# Fitting an antibody to a LysR family regulator

The surface this antibody covers centres on a helix lined with serines, a tyrosine and an arginine, and extends onto a neighbouring helix and nearby strands. It belongs to a LysR family transcriptional regulator from Pseudomonas.

Target sequence: MKAPNATLDQWRTLYAVIEHGSLEKAADALYRSQSAVSYTLSRLQSQLGVSLLRKSGRRTVLTEAGWPCCPTRTS

Starting antibody Fv: VH: EVQLVQSGAEVKKPGESLKISCKGSGYDFDYFSIGWVRQMPGKGLEWMGIIFGVLGETRYSPSFQGQVTISADKSISTAYLQWSSLKASDTAMYYCARLNDDYEAYDFWGQGTLVTVSS VL: DIVMTQSPDSLAVSLGERATINCKSSQSVFFSNNKKNYLAWYQQKPGQPPKLLIYWASTRASGVPDRFSGSGSGTDFTLTISSLQAEDVAVYYCQQSGGKPHTFGQGTKVEIK

A model of the two together, with the target as the first chain:
């Protein structure tokens, strides 16, 4: 796994998806297309060799493998 | 040598189910979205919907929502378009196309699958 | 839905003359953050799948001849073929990807006069 090679843009994109709960809402917040968000996260997952995202009901959330990459916001 | 190769022509009766395929090669299939476009005989292009790579999330045109299912099998780099019950009005050419994530245009297209639905 | 309206529906142009196709969107497809218009043009020859000609309103796709150019911004766009060749006989479509669904114009048939 090559986590140090992931770009700030890739992590920012992941964070936006977790914050907003969907690729579409994250894309809106980032002023990007949903396909660009999907591409970015697919590439990030390939570089890390793990799936970072899953659906939980209607929300998109981190997998257990994704936990260390993104701090949980409690406040 | 990006290629999208679609399954062959289909002749079906109303009420039958159908699943047509679009296999991508020459690129990292999982990174790109695949759109589906209908072209009725002698008519223009109609965007049906899209499947995104990261979660297999789909989005449909309102005209096609509930009428078809778009899916993919990443293990064989293949996207699918599926009907549970065909109608005669489904007679058309169906294209798959790869969406470029940067400029948001369909840069590579399959050869098309002709679907004929008649009694 | 963003409605894309092309004009004319068909045109006949003499070989070597200029062909001009207009496309209007019902909403702006210009995004000020990256300064791009999410507008593409496709060429479809008889019996063939569509082929991408122009993306971002004015950028030619790889391998597309210089005689094809796109212009416009926001809601009004133009495809120009500066010197029509025999192989340019086709139907041309504009398409927006600024919103979902990704809608196409109704198409413009270009023929040799």
């Amino acid at each position: 796994m090559k986590a140090p090679n992931a770009t700030l843009d890739q992590w920012r994109t992941l964070y936006a998806v977790i914050e907003h709960g969907s690729l579409e809402k994250a894309a809106d917040a980032l002023y990007r297309s949903q396909s660009a968000v999907s591409y970015t996260l697919s590439r990030l997952q390939s570089q890390l060799g793990v799936s970072l995202l899953r659906k939980s009901g209607r929300r998109t959330v981190l997998t257990e493998a994704g936990w260390p990459c993104c701090p949980t916001r409690t406040s | 040598e990006v290629q999208l190769v679609q399954s062959g022509a289909e002749v079906k009766k109303p009420g039958e189910s159908l699943k047509i395929s679009c296999k991508g090669s020459g690129y990292d299939f999982d990174y790109f979205s695949i759109g589906w476009v209908r072209q009725m005989p002698g008519k223009g292009l109609e965007w049906m919907g899209i499947i995104f790579g990261v979660l297999g999330e789909t989005r449909y045109s309102p005209s096609f929502q509930g009428q078809v299912t778009i899916s993919a099998d990443k293990s064989i780099s293949t996207a699918y378009l599926q009907w549970s019950s065909l109608k005669a009005s489904d007679t058309a050419m169906y294209y798959c196309a790869r969406l470029n994530d940067d400029y948001e245009a369909y840069d590579f297209w399959g050869q098309g699958t002709l679907v004929t639905v008649s009694s | 839905d963003i409605v894309m309206t092309q004009s004319p529906d068909s045109l006949a142009v003499s070989l070597g003359e200029r062909a001009t196709i207009n496309c209007k969107s019902s909403q702006s497809v210009f995004f000020s953050n990256n300064k791009k218009n999410y507008l593409a043009w496709y060429q479809q020859k008889p019996g063939q799948p569509p082929k991408l000609l122009i993306y971002w309103a004015s950028t030619r796709a790889s391998g597309v001849p210089d005689r094809f150019s796109g212009s416009g911004s926001g809601t009004d766009f133009t495809l120009t073929i500066s010197s029509l060749q025999a192989e340019d006989v086709a139907v041309y479509y504009c398409q927006q990807s600024g919103g979902k669904p990704h809608t196409f114009g109704q198409g413009t048939k270009v023929e040799i006069k």

All structures here are computed, and whether binding rises or falls is a prediction that no measurement has checked. Heavy-chain residues carry the prefix H:, light-chain residues L:, and target residues none. Numbering runs sequentially along each chain. Each variant is compared with the parent sequence, the best design up to that point.

## The central helix and its flank

The first variant carries H:Y31D. In CDR-H1, H:Tyr31 lies against Tyr39, Ser42, Arg43 and Ser46, hydrogen bonding to the last. Predicted affinity is essentially unchanged, so the parent stays. The aspartate still touches Tyr39, bonds to Ser42 and forms a salt bridge with Arg43, as does H:Asp28. These gains may simply offset the loss of the ring's broad contact and of a backbone bond from H:Val54 to Ser42.

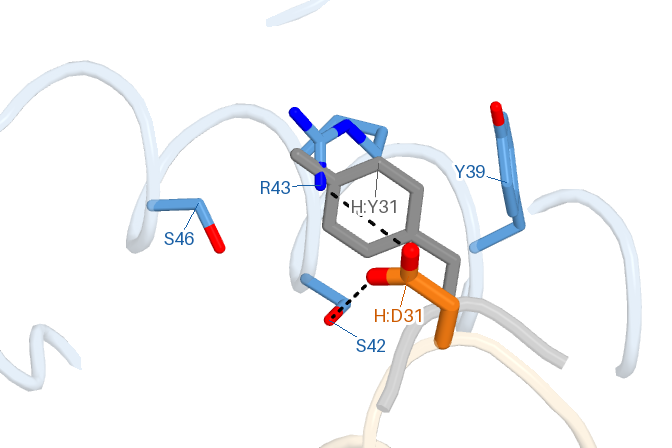
H:Y31D beside Tyr39, Ser42, Arg43 and Ser46, with the old side chain gray, the new one orange and target residues blue. Each close-up shows one of several predicted models, with close polar atoms joined by dashes; the description keeps to bonds found in a majority of the models.

Next, H:Y31E is paired with H:V54A. Besides the tyrosine, this replaces a CDR-H2 valine that nestles against Leu23, Ser38 and Leu41 while its backbone bonds to Ser38 and Ser42. Predicted affinity decreases sharply, and no reliable binding pose emerges. Alanine may leave the hydrophobic patch underfilled, but the glutamate could also be responsible.

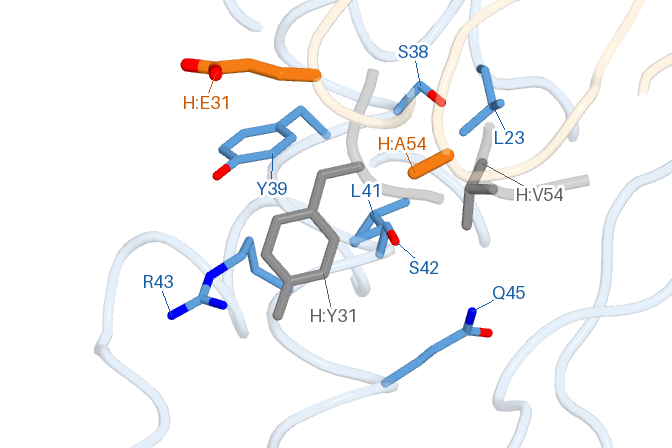
H:V54A and H:Y31E with Leu23, Ser38, Tyr39, Leu41, Ser42, Arg43 and Gln45.

H:E57D shortens a CDR-H2 side chain that hydrogen bonds to Gln34. Predicted affinity increases, and this variant becomes the parent. The aspartate forms a salt bridge with Lys55 instead, and H:Val54 adds contact with Ser42. The shorter acid probably holds its charge in a better place, with less flexibility to lose on binding.

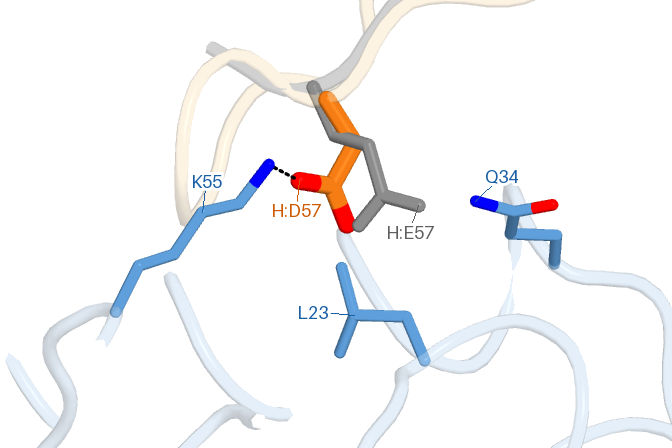
H:E57D with Leu23, Gln34 and Lys55.

In CDR-H3, H:N100Q lengthens an asparagine that only grazes Ser35. The variant is set aside because predicted affinity decreases. Glutamine finds no lasting partner on the target, although H:Asp101 gains contact with Ser35 and Ala36. The contacts do not explain the loss.

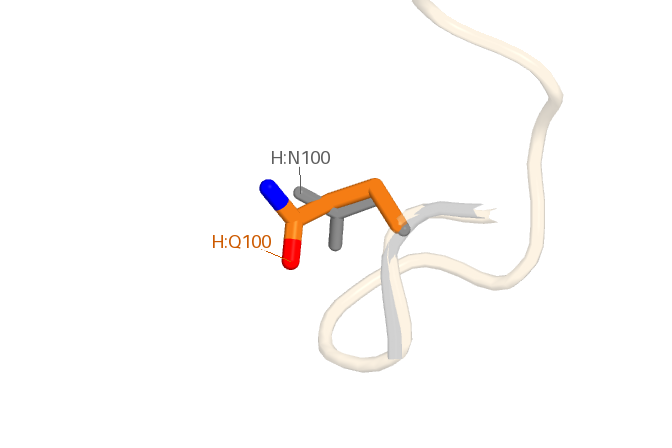
H:N100Q, with no target residue near enough to be drawn.

## Aromatic contacts along the helix

H:Y31R and H:F52I together replace the tyrosine spanning Tyr39 to Ser46 and a CDR-H2 phenylalanine resting on Gln34, Ser35 and Ser38. A large decrease in predicted affinity follows, with no dependable pose. Arginine might be repelled by Arg43, and isoleucine lacks a flat face to lay on the helix, but their effects cannot be separated.

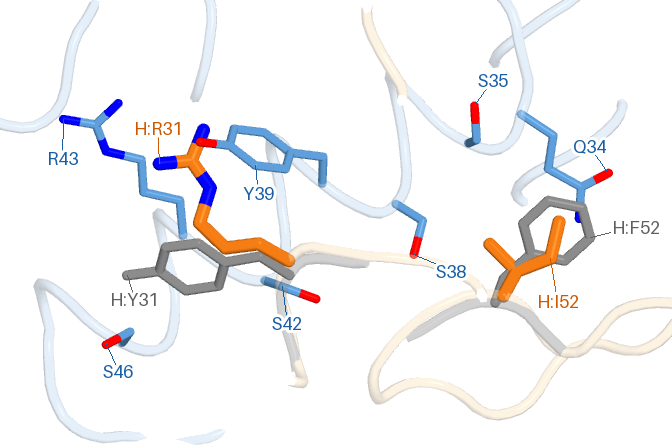
H:Y31R and H:F52I laid onto the parent's pose, with Gln34, Ser35, Ser38, Tyr39, Ser42, Arg43 and Ser46.

Another variant combines H:D28R and H:F32Y in CDR-H1. H:Asp28 has no stable target contact in the parent, while H:Phe32 leans on Tyr39. Predicted affinity increases, and both mutations are carried forward. The arginine reaches Ser46 with a hydrogen bond, and the new tyrosine preserves the contact with Tyr39. The added bond is a plausible reason, though either mutation could supply the gain.

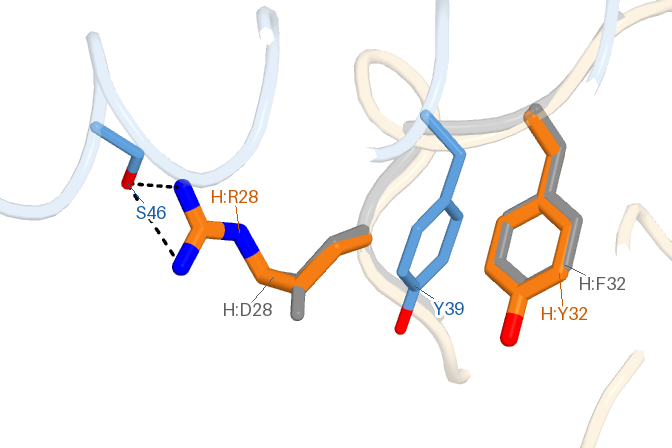
H:F32Y and H:D28R with Tyr39 and Ser46.

H:Y31N with H:F52M again exchanges the rings that cover Tyr39 to Ser46 and Gln34 to Ser38. Predicted affinity decreases steeply, and the complex cannot be placed with confidence. Removing both rings may cost too much fitted surface for an amide and a flexible methionine to replace.

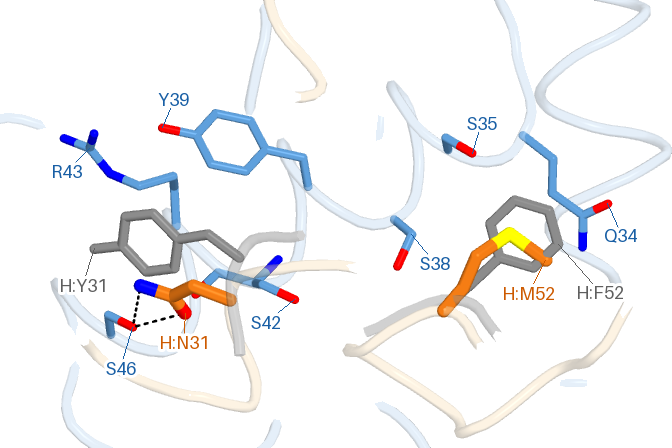
H:Y31N and H:F52M with Gln34, Ser35, Ser38, Tyr39, Ser42, Arg43 and Ser46.

## Around Tyr39 and Ser38

H:Y31D returns, now with H:D101P in CDR-H3. Both outgoing residues touch Tyr39, and the tyrosine also covers Ser42, Arg43 and Ser46. With an increase in predicted affinity, this pair enters the parent sequence. H:Asp31 again engages Tyr39, Ser42 and Arg43, while proline fits against Ser35, Ala36 and Tyr39. H:Arg28 bonds to Ser42 but sits near the like-charged Arg43, and a few contacts elsewhere lapse.

Proline offers a compact nonpolar surface and may stiffen the loop. The earlier neutral result for H:Y31D points toward it, but that parent differed, so the credit remains uncertain.

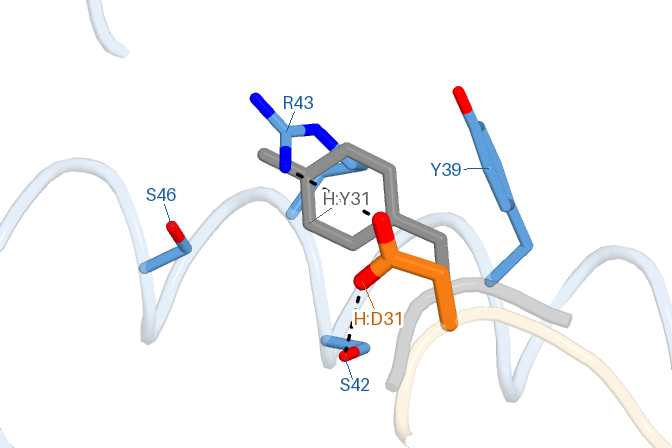
H:Y31D with Tyr39, Ser42, Arg43 and Ser46.

H:G53D and L:K100R alter a CDR-H2 glycine whose backbone bonds to Ser38, and a CDR-L3 lysine that pairs with Glu24 and bonds to Gln34. Predicted affinity decreases greatly. Arginine keeps both of the lysine's partners, and aspartate adds bonds to Ser38 and Ser42. However, H:Arg28, H:Asp30 and H:Asp31 all lose their bonds to Ser42. The new acid may displace CDR-H1 from that serine, although the light-chain mutation cannot be cleared.

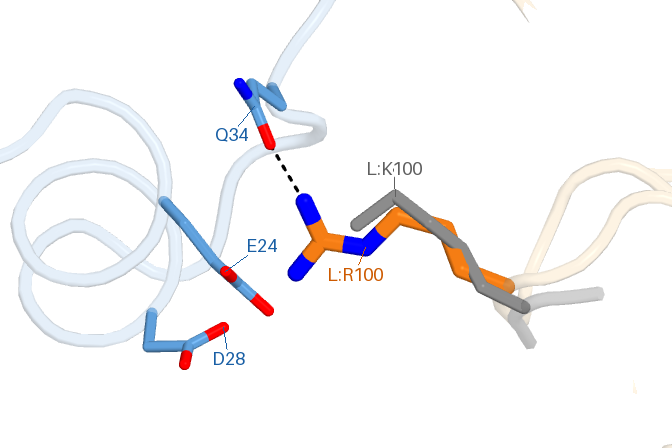
L:K100R with Glu24, Asp28 and Gln34.

H:D31N removes the charge from the aspartate that touches Tyr39, bonds to Ser42 and pairs with Arg43. Here predicted affinity decreases, and aspartate stays. Asparagine keeps all three neighbours but cannot form the salt bridge, and H:Arg28 loses its bond to Ser42. A small side chain here apparently needs the charge to make up for the surface that tyrosine supplied.

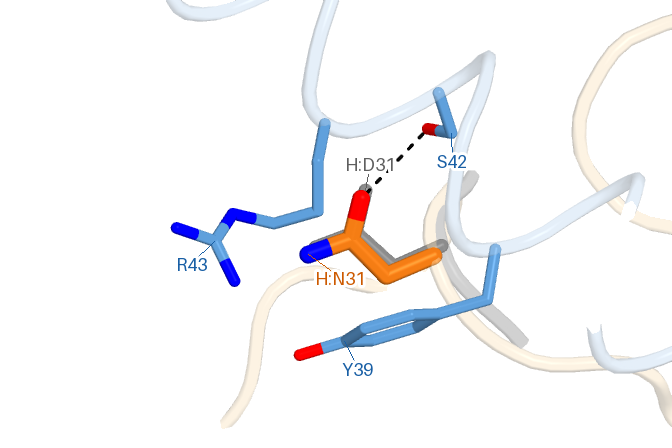
H:D31N with Tyr39, Ser42 and Arg43.

## CDR-H2 and the leucine patch

H:G53E and H:D57T change the glycine bonded to Ser38 and the aspartate paired with Lys55. The result is a decrease in predicted affinity. Glutamate makes no consistent contact, and threonine merely brushes Leu23, Gln34 and Lys55. H:Val54 also loses its contact with Leu23 and its bond to Ser38. The missing salt bridge and a shifted loop could both contribute.

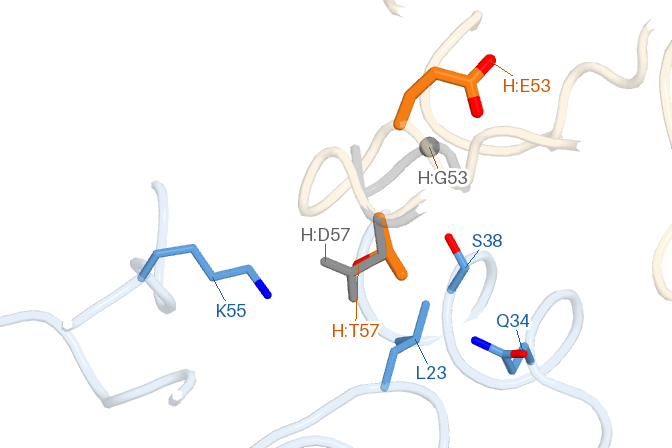
H:D57T and H:G53E with Leu23, Gln34, Ser38 and Lys55.

H:V54I enlarges the valine lying against Leu23, Ser38, Leu41 and Ser42, while H:L99N replaces a CDR-H3 leucine touching Ser35. Predicted affinity increases, making this variant the parent. Isoleucine keeps the leucine contacts and the backbone bond to Ser38, and reaches Gln45 in place of Ser42. H:Asn99 and H:Ser33 now bond to Ser35, replacing H:Glu104 there. H:Arg59 takes over Gln34 from L:Lys100, which gains a salt bridge with the target's Asp28. Fuller hydrophobic packing and a polar partner for serine both make chemical sense, but neither is tested alone.

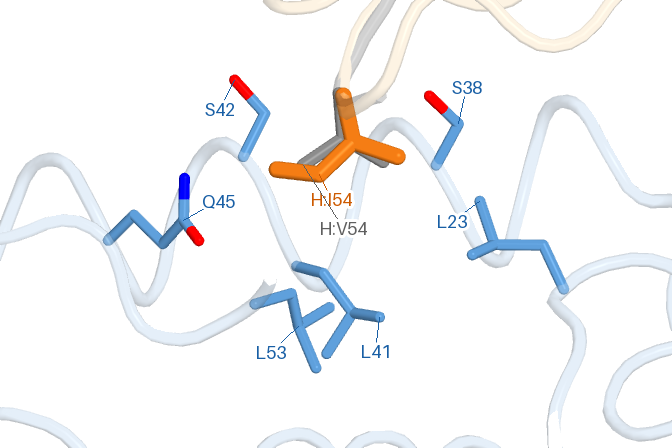
H:V54I with Leu23, Ser38, Leu41, Ser42, Gln45 and Leu53.

## Ring, strand and backbone contacts

H:Y32N swaps out the tyrosine resting on Tyr39. Predicted affinity decreases, so the ring is retained. Asparagine holds no stable contact with the target. Since phenylalanine and tyrosine both reach Tyr39, the position probably needs aromatic bulk.

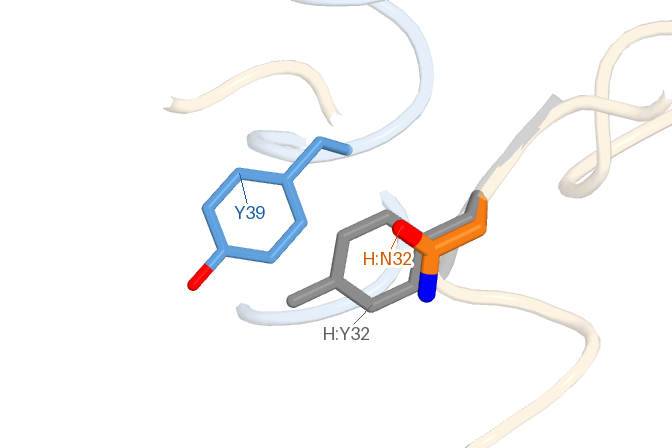
H:Y32N with Tyr39.

H:L55M and H:N99D replace a leucine lying on Leu53, Lys55 and Thr60, and the asparagine bonded to Ser35. Predicted affinity holds about level, and the parent is kept. Methionine touches Leu23, Leu53, Arg54 and Lys55, while aspartate preserves the bond to Ser35. Each seems to do its predecessor's job, though opposing effects could cancel.

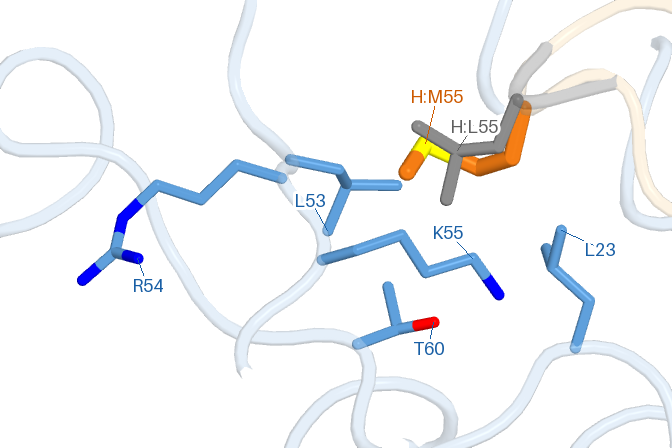
H:L55M with Leu23, Leu53, Arg54, Lys55 and Thr60.

H:D30S changes a CDR-H1 residue that bonds to Ser42 through its backbone. There is no appreciable change in predicted affinity, and the mutation is not adopted. Serine makes the same bond, which likely depends little on the side chain.

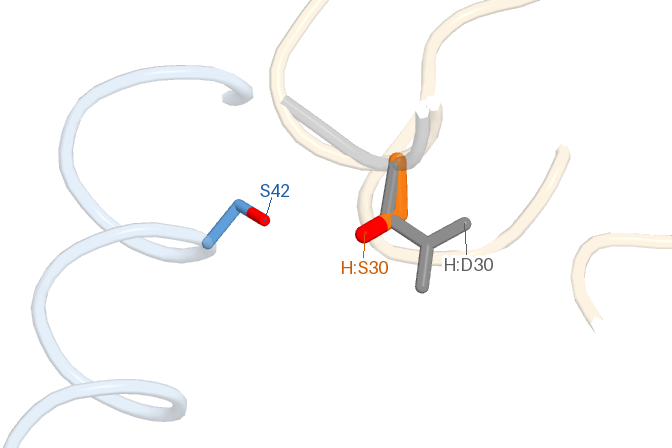
H:D30S with Ser42.

## What the target wants

The best design carries H:D28R, H:Y31D, H:F32Y, H:V54I, H:E57D, H:L99N and H:D101P. Its modelled interface is confident, and its predicted affinity is far above that of the starting antibody.

Final sequence: VH: EVQLVQSGAEVKKPGESLKISCKGSGYRFDDYSIGWVRQMPGKGLEWMGIIFGILGDTRYSPSFQGQVTISADKSISTAYLQWSSLKASDTAMYYCARNNPDYEAYDFWGQGTLVTVSS VL: DIVMTQSPDSLAVSLGERATINCKSSQSVFFSNNKKNYLAWYQQKPGQPPKLLIYWASTRASGVPDRFSGSGSGTDFTLTISSLQAEDVAVYYCQQSGGKPHTFGQGTKVEIK

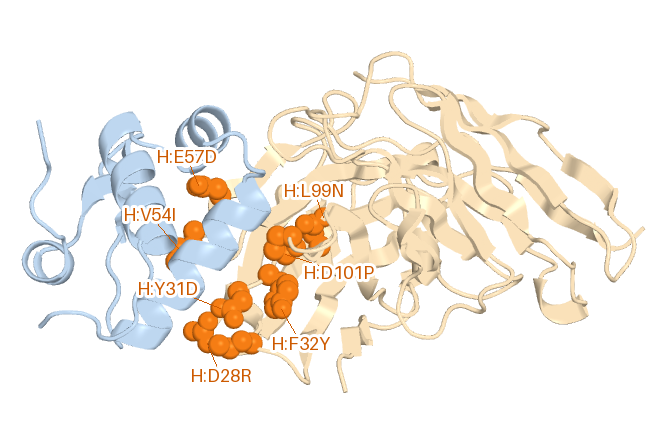
The whole final complex, with the target pale blue, the antibody pale orange and side chains that differ from the start as orange spheres.

The predictions favor surrounding Tyr39 with an aromatic ring at H:32 and either aspartate or tyrosine at H:31. Single mutations support a short acid at H:57 facing Lys55, and aspartate over asparagine at H:31 facing Arg43. From paired mutations, they more tentatively favor arginine at H:28, proline at H:101, isoleucine at H:54 against Leu23 and Leu41, and a small hydrogen-bonding side chain at H:99 for Ser35. Leucine or methionine at H:55 covers the strands, H:30 accepts aspartate or serine, and H:Arg59 and L:Lys100 complement Glu24.

They disfavor asparagine at H:32 and glutamine at H:100. H:Phe52 and H:Gly53 are best preserved, and H:54 kept bulky, although the losses there always involve a second mutation. Above all, avoid new bonds to Ser42 that come at the expense of those CDR-H1 already makes.